# Designing a nanobody against a DUF5610 protein

The target is a DUF5610 domain-containing protein from unclassified Chlamydiota.

Target sequence: MTDGVRGSGPIHPDDKKMYEQEYKQGANLFQKALRQYQKSDNTFQQAEFKDVMHRALGVMNDSAQGLIRKDLEAKNQQIQKDFDTFQQFPEDPDTIKQLNKDLDDARHSLGG

Starting nanobody, numbered sequentially like the target: EVQLVESGGGLVQAGGSLRLSCVASGITLSDNFLAWYRQPPGNERDWVATIDGTITLYADSVKGRFTVSRDNAKNTLYLQMNSLEPEDTATYYCWDFDDRIWGQGTLVTVSS

Predicted starting complex, target first:
Amino acid sequence: MTDGVRGSGPIHPDDKKMYEQEYKQGANLFQKALRQYQKSDNTFQQAEFKDVMHRALGVMNDSAQGLIRKDLEAKNQQIQKDFDTFQQFPEDPDTIKQLNKDLDDARHSLGG
Amino acid sequence: EVQLVESGGGLVQAGGSLRLSCVASGITLSDNFLAWYRQPPGNERDWVATIDGTITLYADSVKGRFTVSRDNAKNTLYLQMNSLEPEDTATYYCWDFDDRIWGQGTLVTVSS
């Protein structure tokens, strides 16, 4: 069976669907954690929400690799860069706006 | 060896409630990005809910009726299912994104 085994060929349908769902979960969880970060004035909670954002991006990276989608990997690299900027300047609303745009772009690219 | 064991499934009438459990061994759930999936008879597995930290996501079909949570002291992931419908009939699985393993599943049958 060659279904879902080849790096350059189609992946198994169950694996593809699952990676796509994981990518969406990662993007959605990232943005939800970002919204909770904005609402929180507790530094402990804020650190937890940043940890969630970090792990969510990790899930998106693993999912893009599993889908063999270089375009999604590039979207994730942009999210990582803008996440790094946000972490240095978390009170700058432009860093948050850019992250939300990046996550929306990533979901749009996944859906096609 | 990492192992996930789901339990709590059974036969329930529409409108009823069940609480599913997923007990992990070989890993600490508190550090993991975790999900519930379900597989209706004759259909593909489909995403139900995701949790990382205190941040949760739900599929539209279960939002408002299901609640995912965890008890770190018991190393257990929960899915509280309320207002059950026949369409919720499925084998439910917990999923660990880092280790990419399934449990054996627990069957939920919702009769009308």
């Amino acid at each position: 069976m060659t279904d879902g085994v080849r790096g350059s060929g189609p992946i198994h349908p169950d694996d593809k669907k699952m990676y796509e769902q994981e990518y969406k979960q990662g993007a959605n969880l990232f943005q939800k954690a970002l919204r909770q970060y904005q609402k929180s004035d507790n530094t402990f909670q804020q650190a937890e929400f940043k940890d969630v954002m970090h792990r969510a991006l990790g899930v998106m990276n693993d999912s893009a690799q599993g889908l063999i989608r270089k375009d999604l990997e590039a979207k994730n690299q942009q999210i990582q860069k803008d996440f790094d900027t946000f972490q240095q300047f978390p009170e700058d609303p432009d860093t948050i706006k850019q992250l939300n745009k990046d996550l929306d772009d990533a979901r749009h690219s996944l859906g096609g | 060896e990492v192992q996930l064991v789901e339990s709590g499934g059974g036969l329930v009438q529409a409108g009823g409630s069940l609480r599913l459990s997923c007990v992990a061994s070989g890993i600490t759930l508190s550090d993991n990005f975790l999900a519930w999936y379900r597989q209706p008879p004759g259909n593909e597995r489909d995403w139900v809910a995701t949790i990382d930290g205190t941040i949760t996501l739900y599929a539209d079909s279960v939002k408002g009726r299901f609640t995912v949570s965890r008890d770190n002291a018991k190393n257990t992931l929960y899915l509280q299912m309320n207002s059950l419908e026949p369409e919720d009939t499925a084998t439910y699985y917990c999923w660990d994104f880092d280790d990419r393993i399934w449990g054996q599943g627990t069957l939920v049958t919702v009769s009308s």

All structures here are computer models, and the binding outcomes are predicted from them rather than measured.

## Trial 1: Phe33Tyr

In the binder's CDR1, Phe33 rests against target Leu29, Ala56 and Val59. What does adding a hydroxyl do?

Prediction: Phe33Tyr is expected to reduce affinity sharply, so the starting design remains the reference. The binder docks differently, with Tyr33 touching target Leu29 and Val52. The hydroxyl may fit poorly in the original nonpolar patch.

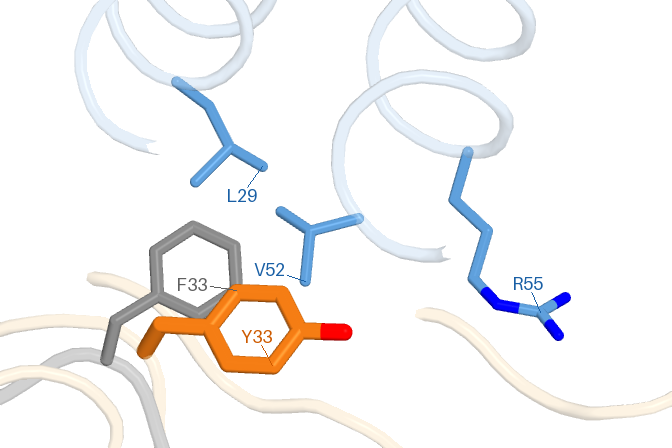
Phe33Tyr near target Leu29, Val52 and Arg55, with the old binder overlaid on the new pose (old side chain gray, new orange, target residues blue). Dashes in these pictures mark polar contacts in a single prediction; some don't hold up in repeat predictions, and the text doesn't count them.

## Trial 2: Leu57Val + Arg100Phe

Binder Leu57 (CDR2) lies along target Gln25, Asn28 and Leu29, while Arg100 (CDR3) touches target Tyr19 and forms a salt bridge with Glu22. How do valine and phenylalanine compare?

Prediction: The pair is predicted to be strongly deleterious and is dropped. No reliable pose emerges. Either the shorter reach at 57 or the lost charge at 100 could be responsible.

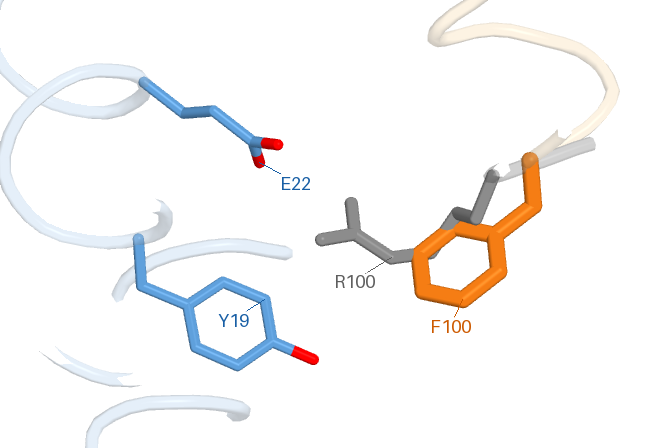
Arg100Phe overlaid on the reference pose, beside target Tyr19 and Glu22.

## Trial 3: Asp52Leu

Binder Asp52 (CDR2) contacts target Leu29 and Val52 and pairs with Arg55. What happens with a nonpolar residue of similar size?

Prediction: A large loss of affinity is expected, and Asp52 stays. Leu52 touches target Val52 and Arg55 but cannot form the salt bridge. Binder Asp98 pairs with Arg55 instead, apparently without compensating, and binder Asp46 loses its bridge to target Lys17.

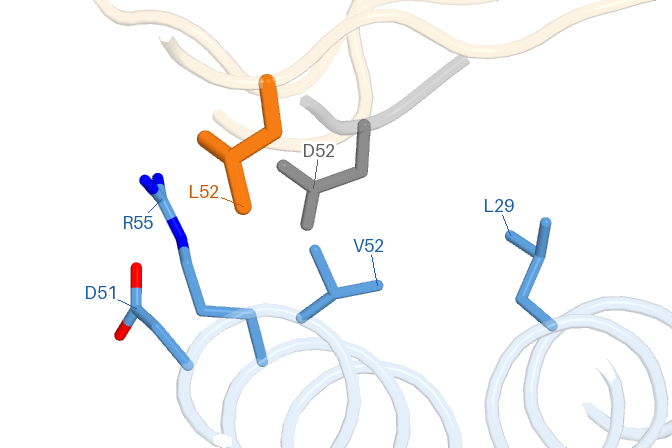
Asp52Leu with target Leu29, Asp51, Val52 and Arg55.

## Trial 4: Phe33Leu

How does leucine fare in place of the binder's Phe33 ring, which meets target Leu29, Ala56 and Val59?

Prediction: Phe33Leu is predicted to be highly deleterious and is discarded. The model finds no dependable pose. Since tyrosine also fares badly, this site probably needs both the shape and the nonpolar character of phenylalanine.

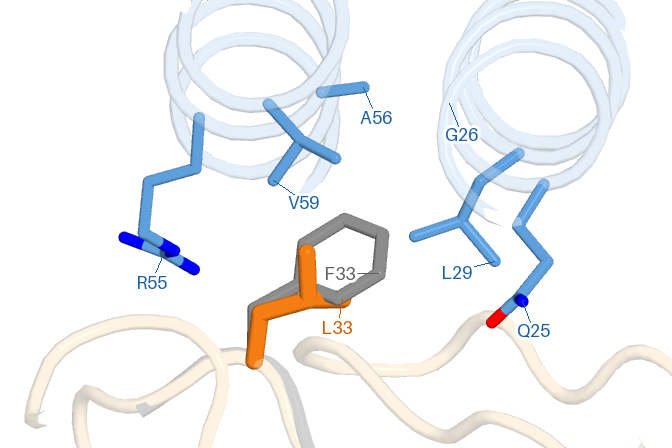
Phe33Leu overlaid on the reference pose, among target Gln25, Gly26, Leu29, Arg55, Ala56 and Val59.

## Trial 5: Gly53Leu

Binder Gly53 (CDR2) makes no consistent contact with the target. What comes of giving it a side chain?

Prediction: Gly53Leu is expected to enhance affinity and becomes the reference. Leu53 settles against target Glu48, Phe49 and Val52, likely burying nonpolar surface that glycine cannot reach. Binder Trp47 and Leu57 also gain contacts, with target Gln21 and Lys32 respectively.

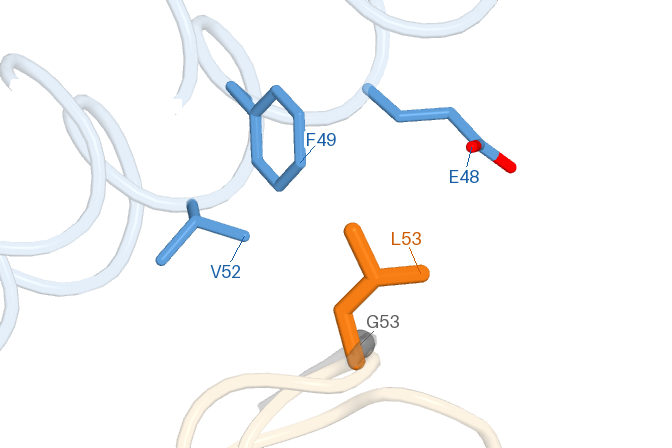
Gly53Leu with target Glu48, Phe49 and Val52.

## Trial 6: Phe97Leu + Arg100Glu

In the binder's CDR3, Phe97 now touches target Glu22, Val59 and Asp62, and Arg100 pairs with Glu22. What follows from removing the ring and reversing the charge?

Prediction: Affinity is expected to fall steeply, and neither mutation is kept. The complex has no trustworthy pose. Glu100 may be repelled by the target's acidic residues, though the lost ring could matter too.

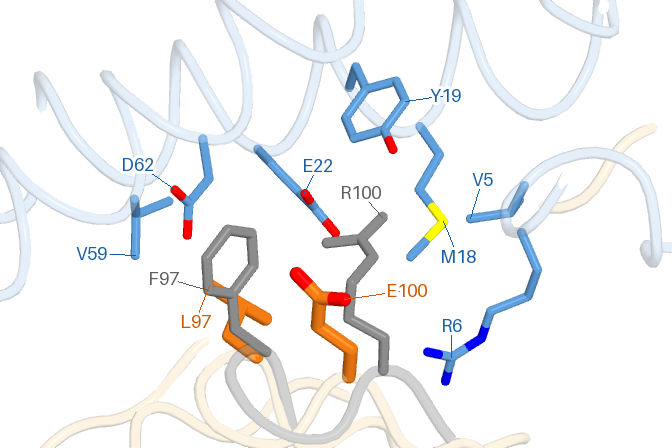
Phe97Leu + Arg100Glu overlaid on the reference pose, near target Arg6, Met18, Tyr19, Glu22, Val59 and Asp62.

## Trial 7: Leu57Tyr + Asp99Asn

Binder Leu57 spans target Gln25, Asn28, Leu29 and Lys32, whereas Asp99 (CDR3) has no regular partner. What do a ring at 57 and an amide at 99 bring?

Prediction: This combination is predicted to be very deleterious, leaving the reference unchanged. Tyr57 retains only target Asn28, Asn99 stays unengaged, and binder Leu53 loses target Phe49. The ring may be too bulky, but its effect is not isolated.

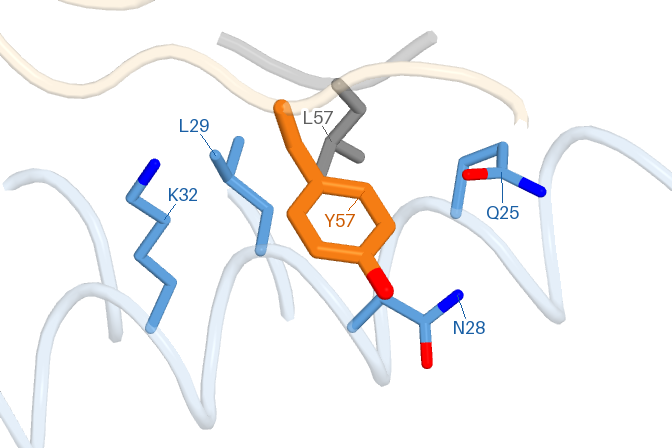
Leu57Tyr with target Gln25, Asn28, Leu29 and Lys32.

## Trial 8: Asp52Leu

Binder Asp52 still contacts target Leu29 and Val52 and pairs with Arg55. How does leucine perform here with Leu53 next door?

Prediction: Asp52Leu is again expected to reduce affinity greatly and is set aside. Leu52 touches only target Arg55, while binder Leu53 and Ile55 lose target Phe49 and Ala33 respectively. The salt bridge may help hold CDR2 in position.

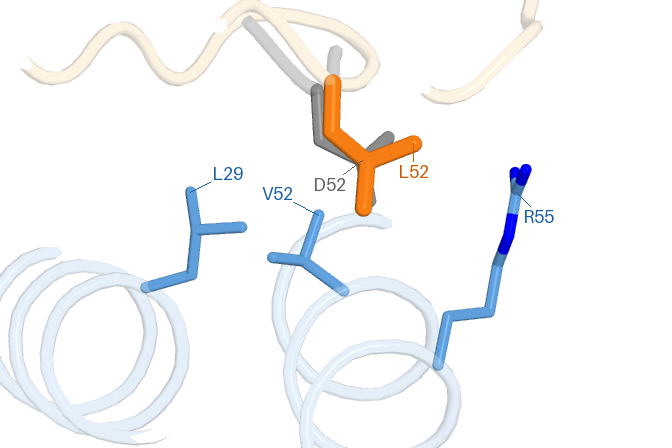
Asp52Leu with target Leu29, Val52 and Arg55.

## Trial 9: Phe97Tyr + Asp99Glu

Binder Phe97 sits against target Glu22, Val59 and Asp62, and Asp99 has no stable contact. What is the effect of a hydroxyl on one and a longer chain on the other?

Prediction: The pair is expected to reduce affinity and is not retained. Tyr97 keeps target Glu22 and Val59 and hydrogen-bonds to Asp62, Glu99 finds no partner, and binder Trp47 loses its packing against target Gln21. These contacts do not clearly explain the decline.

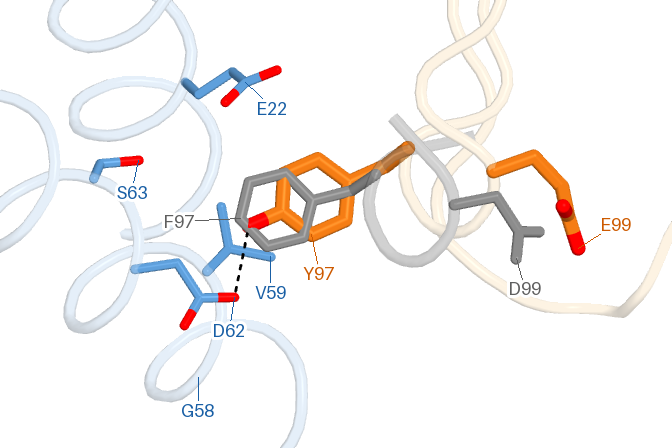
Phe97Tyr + Asp99Glu, shown with target Glu22, Gly58, Val59, Asp62 and Ser63.

## Trial 10: Phe97His

What if a smaller, polar ring replaces binder Phe97 among target Glu22, Val59 and Asp62?

Prediction: Phe97His is predicted to be beneficial and joins Leu53 in the new reference. His97 hydrogen-bonds to both target Glu22 and Asp62 while staying against Val59. Its two ring nitrogens probably suit a position flanked by carboxylates.

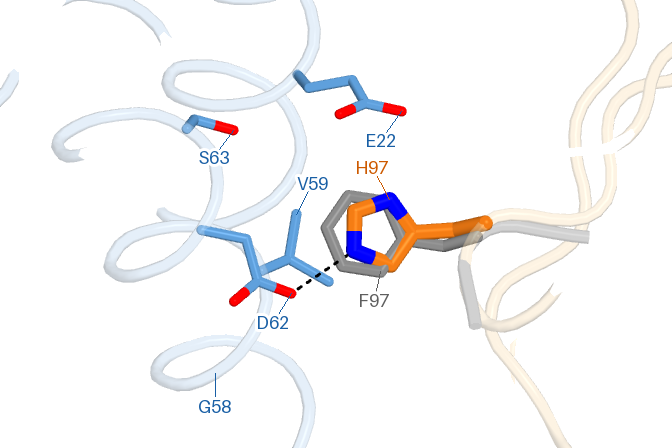
Phe97His with target Glu22, Gly58, Val59, Asp62 and Ser63.

## Trial 11: Asn32His + Leu57Asp

Binder Asn32 (CDR1) has no lasting target contact, and Leu57 lies on target Gln25, Asn28 and Leu29. How do histidine and aspartate change things?

Prediction: Together they are expected to enhance affinity, and both enter the reference. Asp57 forms a hydrogen bond with target Asn28 and a salt bridge with Lys32, while His32 only grazes target Arg55. The polar pairing is a plausible cause, although neither mutation is tested alone.

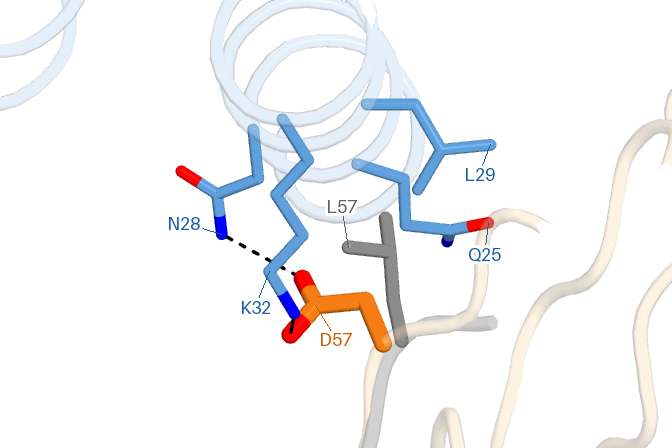
Leu57Asp with target Gln25, Asn28, Leu29 and Lys32.

## Trial 12: Asp57Val

Binder Asp57 bonds with target Asn28 and Lys32. How does a small nonpolar residue do there?

Prediction: Asp57Val is predicted to be deleterious, so aspartate remains. Val57 touches target Asn28, Leu29 and Lys32 but makes neither polar bond. Packing alone seems a poor substitute at this spot.

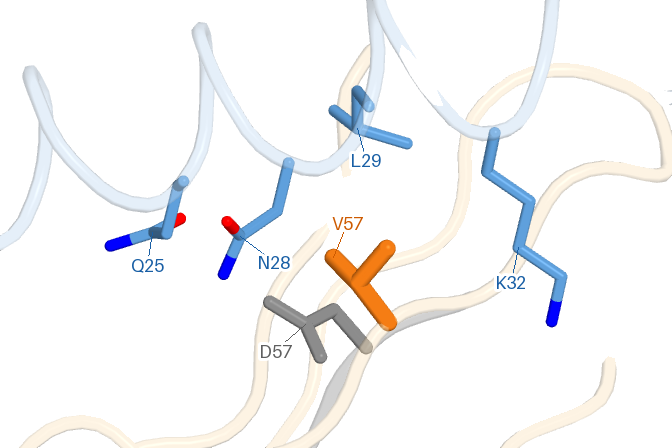
Asp57Val with target Gln25, Asn28, Leu29 and Lys32.

## Trial 13: Thr56Val + Asp57Thr

The backbone of binder Thr56 (CDR2) hydrogen-bonds to target Lys32, and Asp57 engages Asn28 and Lys32. What do valine and threonine do in their places?

Prediction: Lower affinity is expected, and the reference stands. Val56 preserves the backbone bond, but Thr57 contacts only target Leu29. Several framework hydrogen bonds to target Gln21 and Gln25 also vanish. Losing the polar bonds at 57 may contribute, though Val56 cannot be excluded.

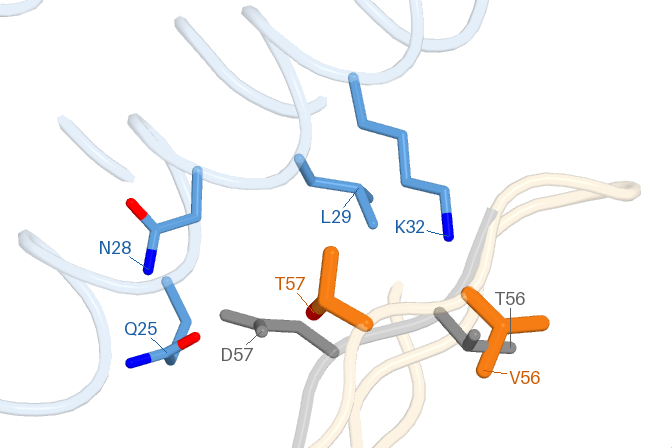
Thr56Val + Asp57Thr with target Gln25, Asn28, Leu29 and Lys32.

## Trial 14: Asp57Asn

What happens when binder Asp57, partner of target Asn28 and Lys32, keeps its shape but loses its charge?

Prediction: Asp57Asn is predicted to be roughly neutral, and the reference keeps aspartate. Asn57 hydrogen-bonds to target Gln25 and Lys32, while binder Tyr37, Trp47 and Thr50 lose their bonds to Gln25. A polar bond to Lys32 may matter more than the charge itself.

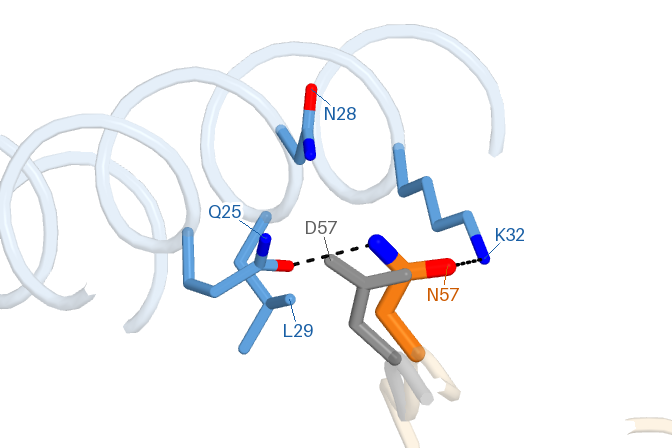
Asp57Asn with target Gln25, Asn28, Leu29 and Lys32.

## Trial 15: Ile55Tyr + His97Tyr

Binder Ile55 (CDR2) nestles among target Leu29, Lys32, Ala33, Gln36 and Phe49, and His97 links Glu22 and Asp62. What does tyrosine do at both sites?

Prediction: The pair is expected to reduce affinity substantially and is left behind. The pose shifts, Tyr55 keeps only target Leu29 and Lys32, and Tyr97 touches Glu22 and Val59 without either hydrogen bond. Crowding at 55, lost bonds at 97, or both may be the cause.

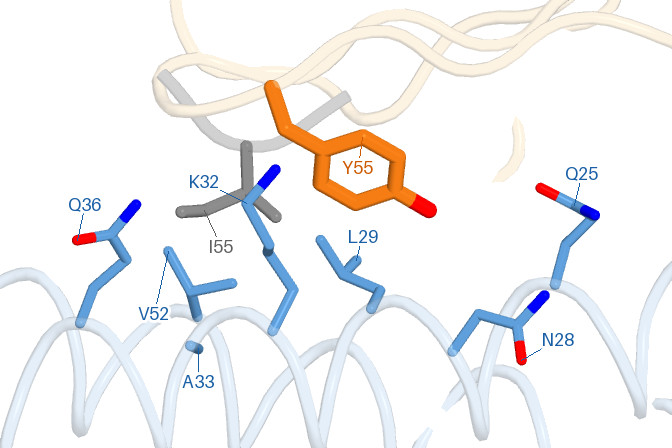
Ile55Tyr with target Gln25, Asn28, Leu29, Lys32, Ala33, Gln36 and Val52.

## Trial 16: Arg100Tyr

Binder Arg100 now forms a salt bridge with target Asp62. How does tyrosine compare?

Prediction: Little change in affinity is expected, and Arg100 stays. Tyr100 hydrogen-bonds to target Asp62 and leans on Pro10, which may offset the lost salt bridge.

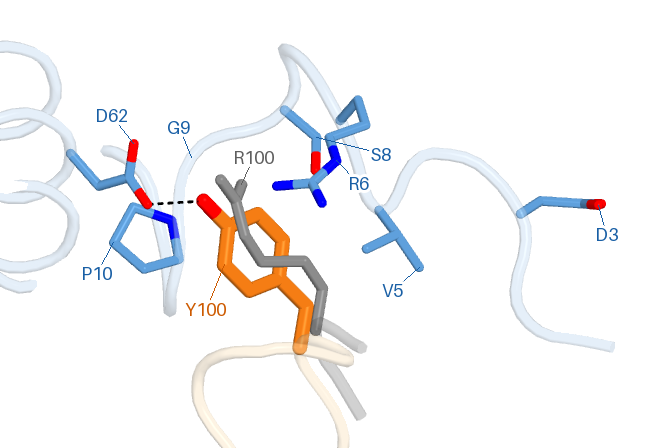
Arg100Tyr with target Asp3, Val5, Arg6, Ser8, Gly9, Pro10 and Asp62.

## What does this target want from a binder?

The best design carries Asn32His + Gly53Leu + Leu57Asp + Phe97His and is predicted to bind far better than the starting nanobody, with a confidently modeled interface.

Final sequence: EVQLVESGGGLVQAGGSLRLSCVASGITLSDHFLAWYRQPPGNERDWVATIDLTITDYADSVKGRFTVSRDNAKNTLYLQMNSLEPEDTATYYCWDHDDRIWGQGTLVTVSS

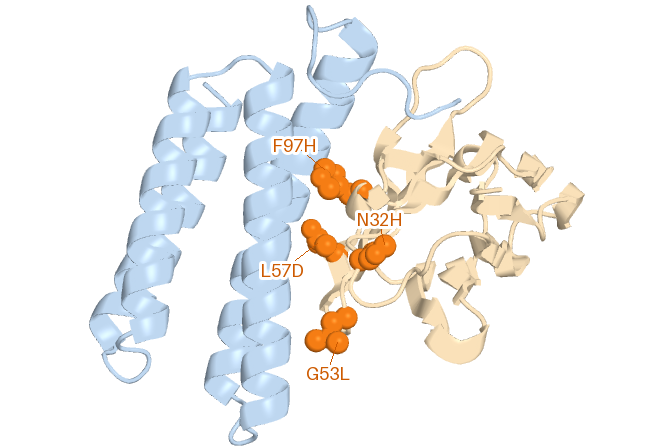
The final complex, with the target pale blue, the binder pale orange and the mutated side chains as orange spheres.

The predictions favor closely fitting nonpolar side chains on the target's helices: binder Phe33 against target Leu29 and Val59, Leu53 against Phe49 and Val52, and Ile55 against Leu29, Ala33 and Phe49.

Around these, they favor matched polar groups. Binder Asp52 pairs with target Arg55, aspartate or asparagine at 57 reaches target Lys32, and His97 links target Glu22 and Asp62. Position 100 accepts arginine or tyrosine, both able to donate a hydrogen bond to target Asp62. Binder framework residues Tyr37, Glu44, Asp46 and Trp47 engage target Lys17, Gln21 and Gln25, but are never varied.

The predictions argue against tyrosine or leucine at binder position 33, leucine at 52 and valine at 57. Tyrosine at 55, 57 or 97, threonine at 57, leucine at 97, and phenylalanine or glutamate at 100 also look unfavorable, but less certainly, since each appears only alongside another mutation.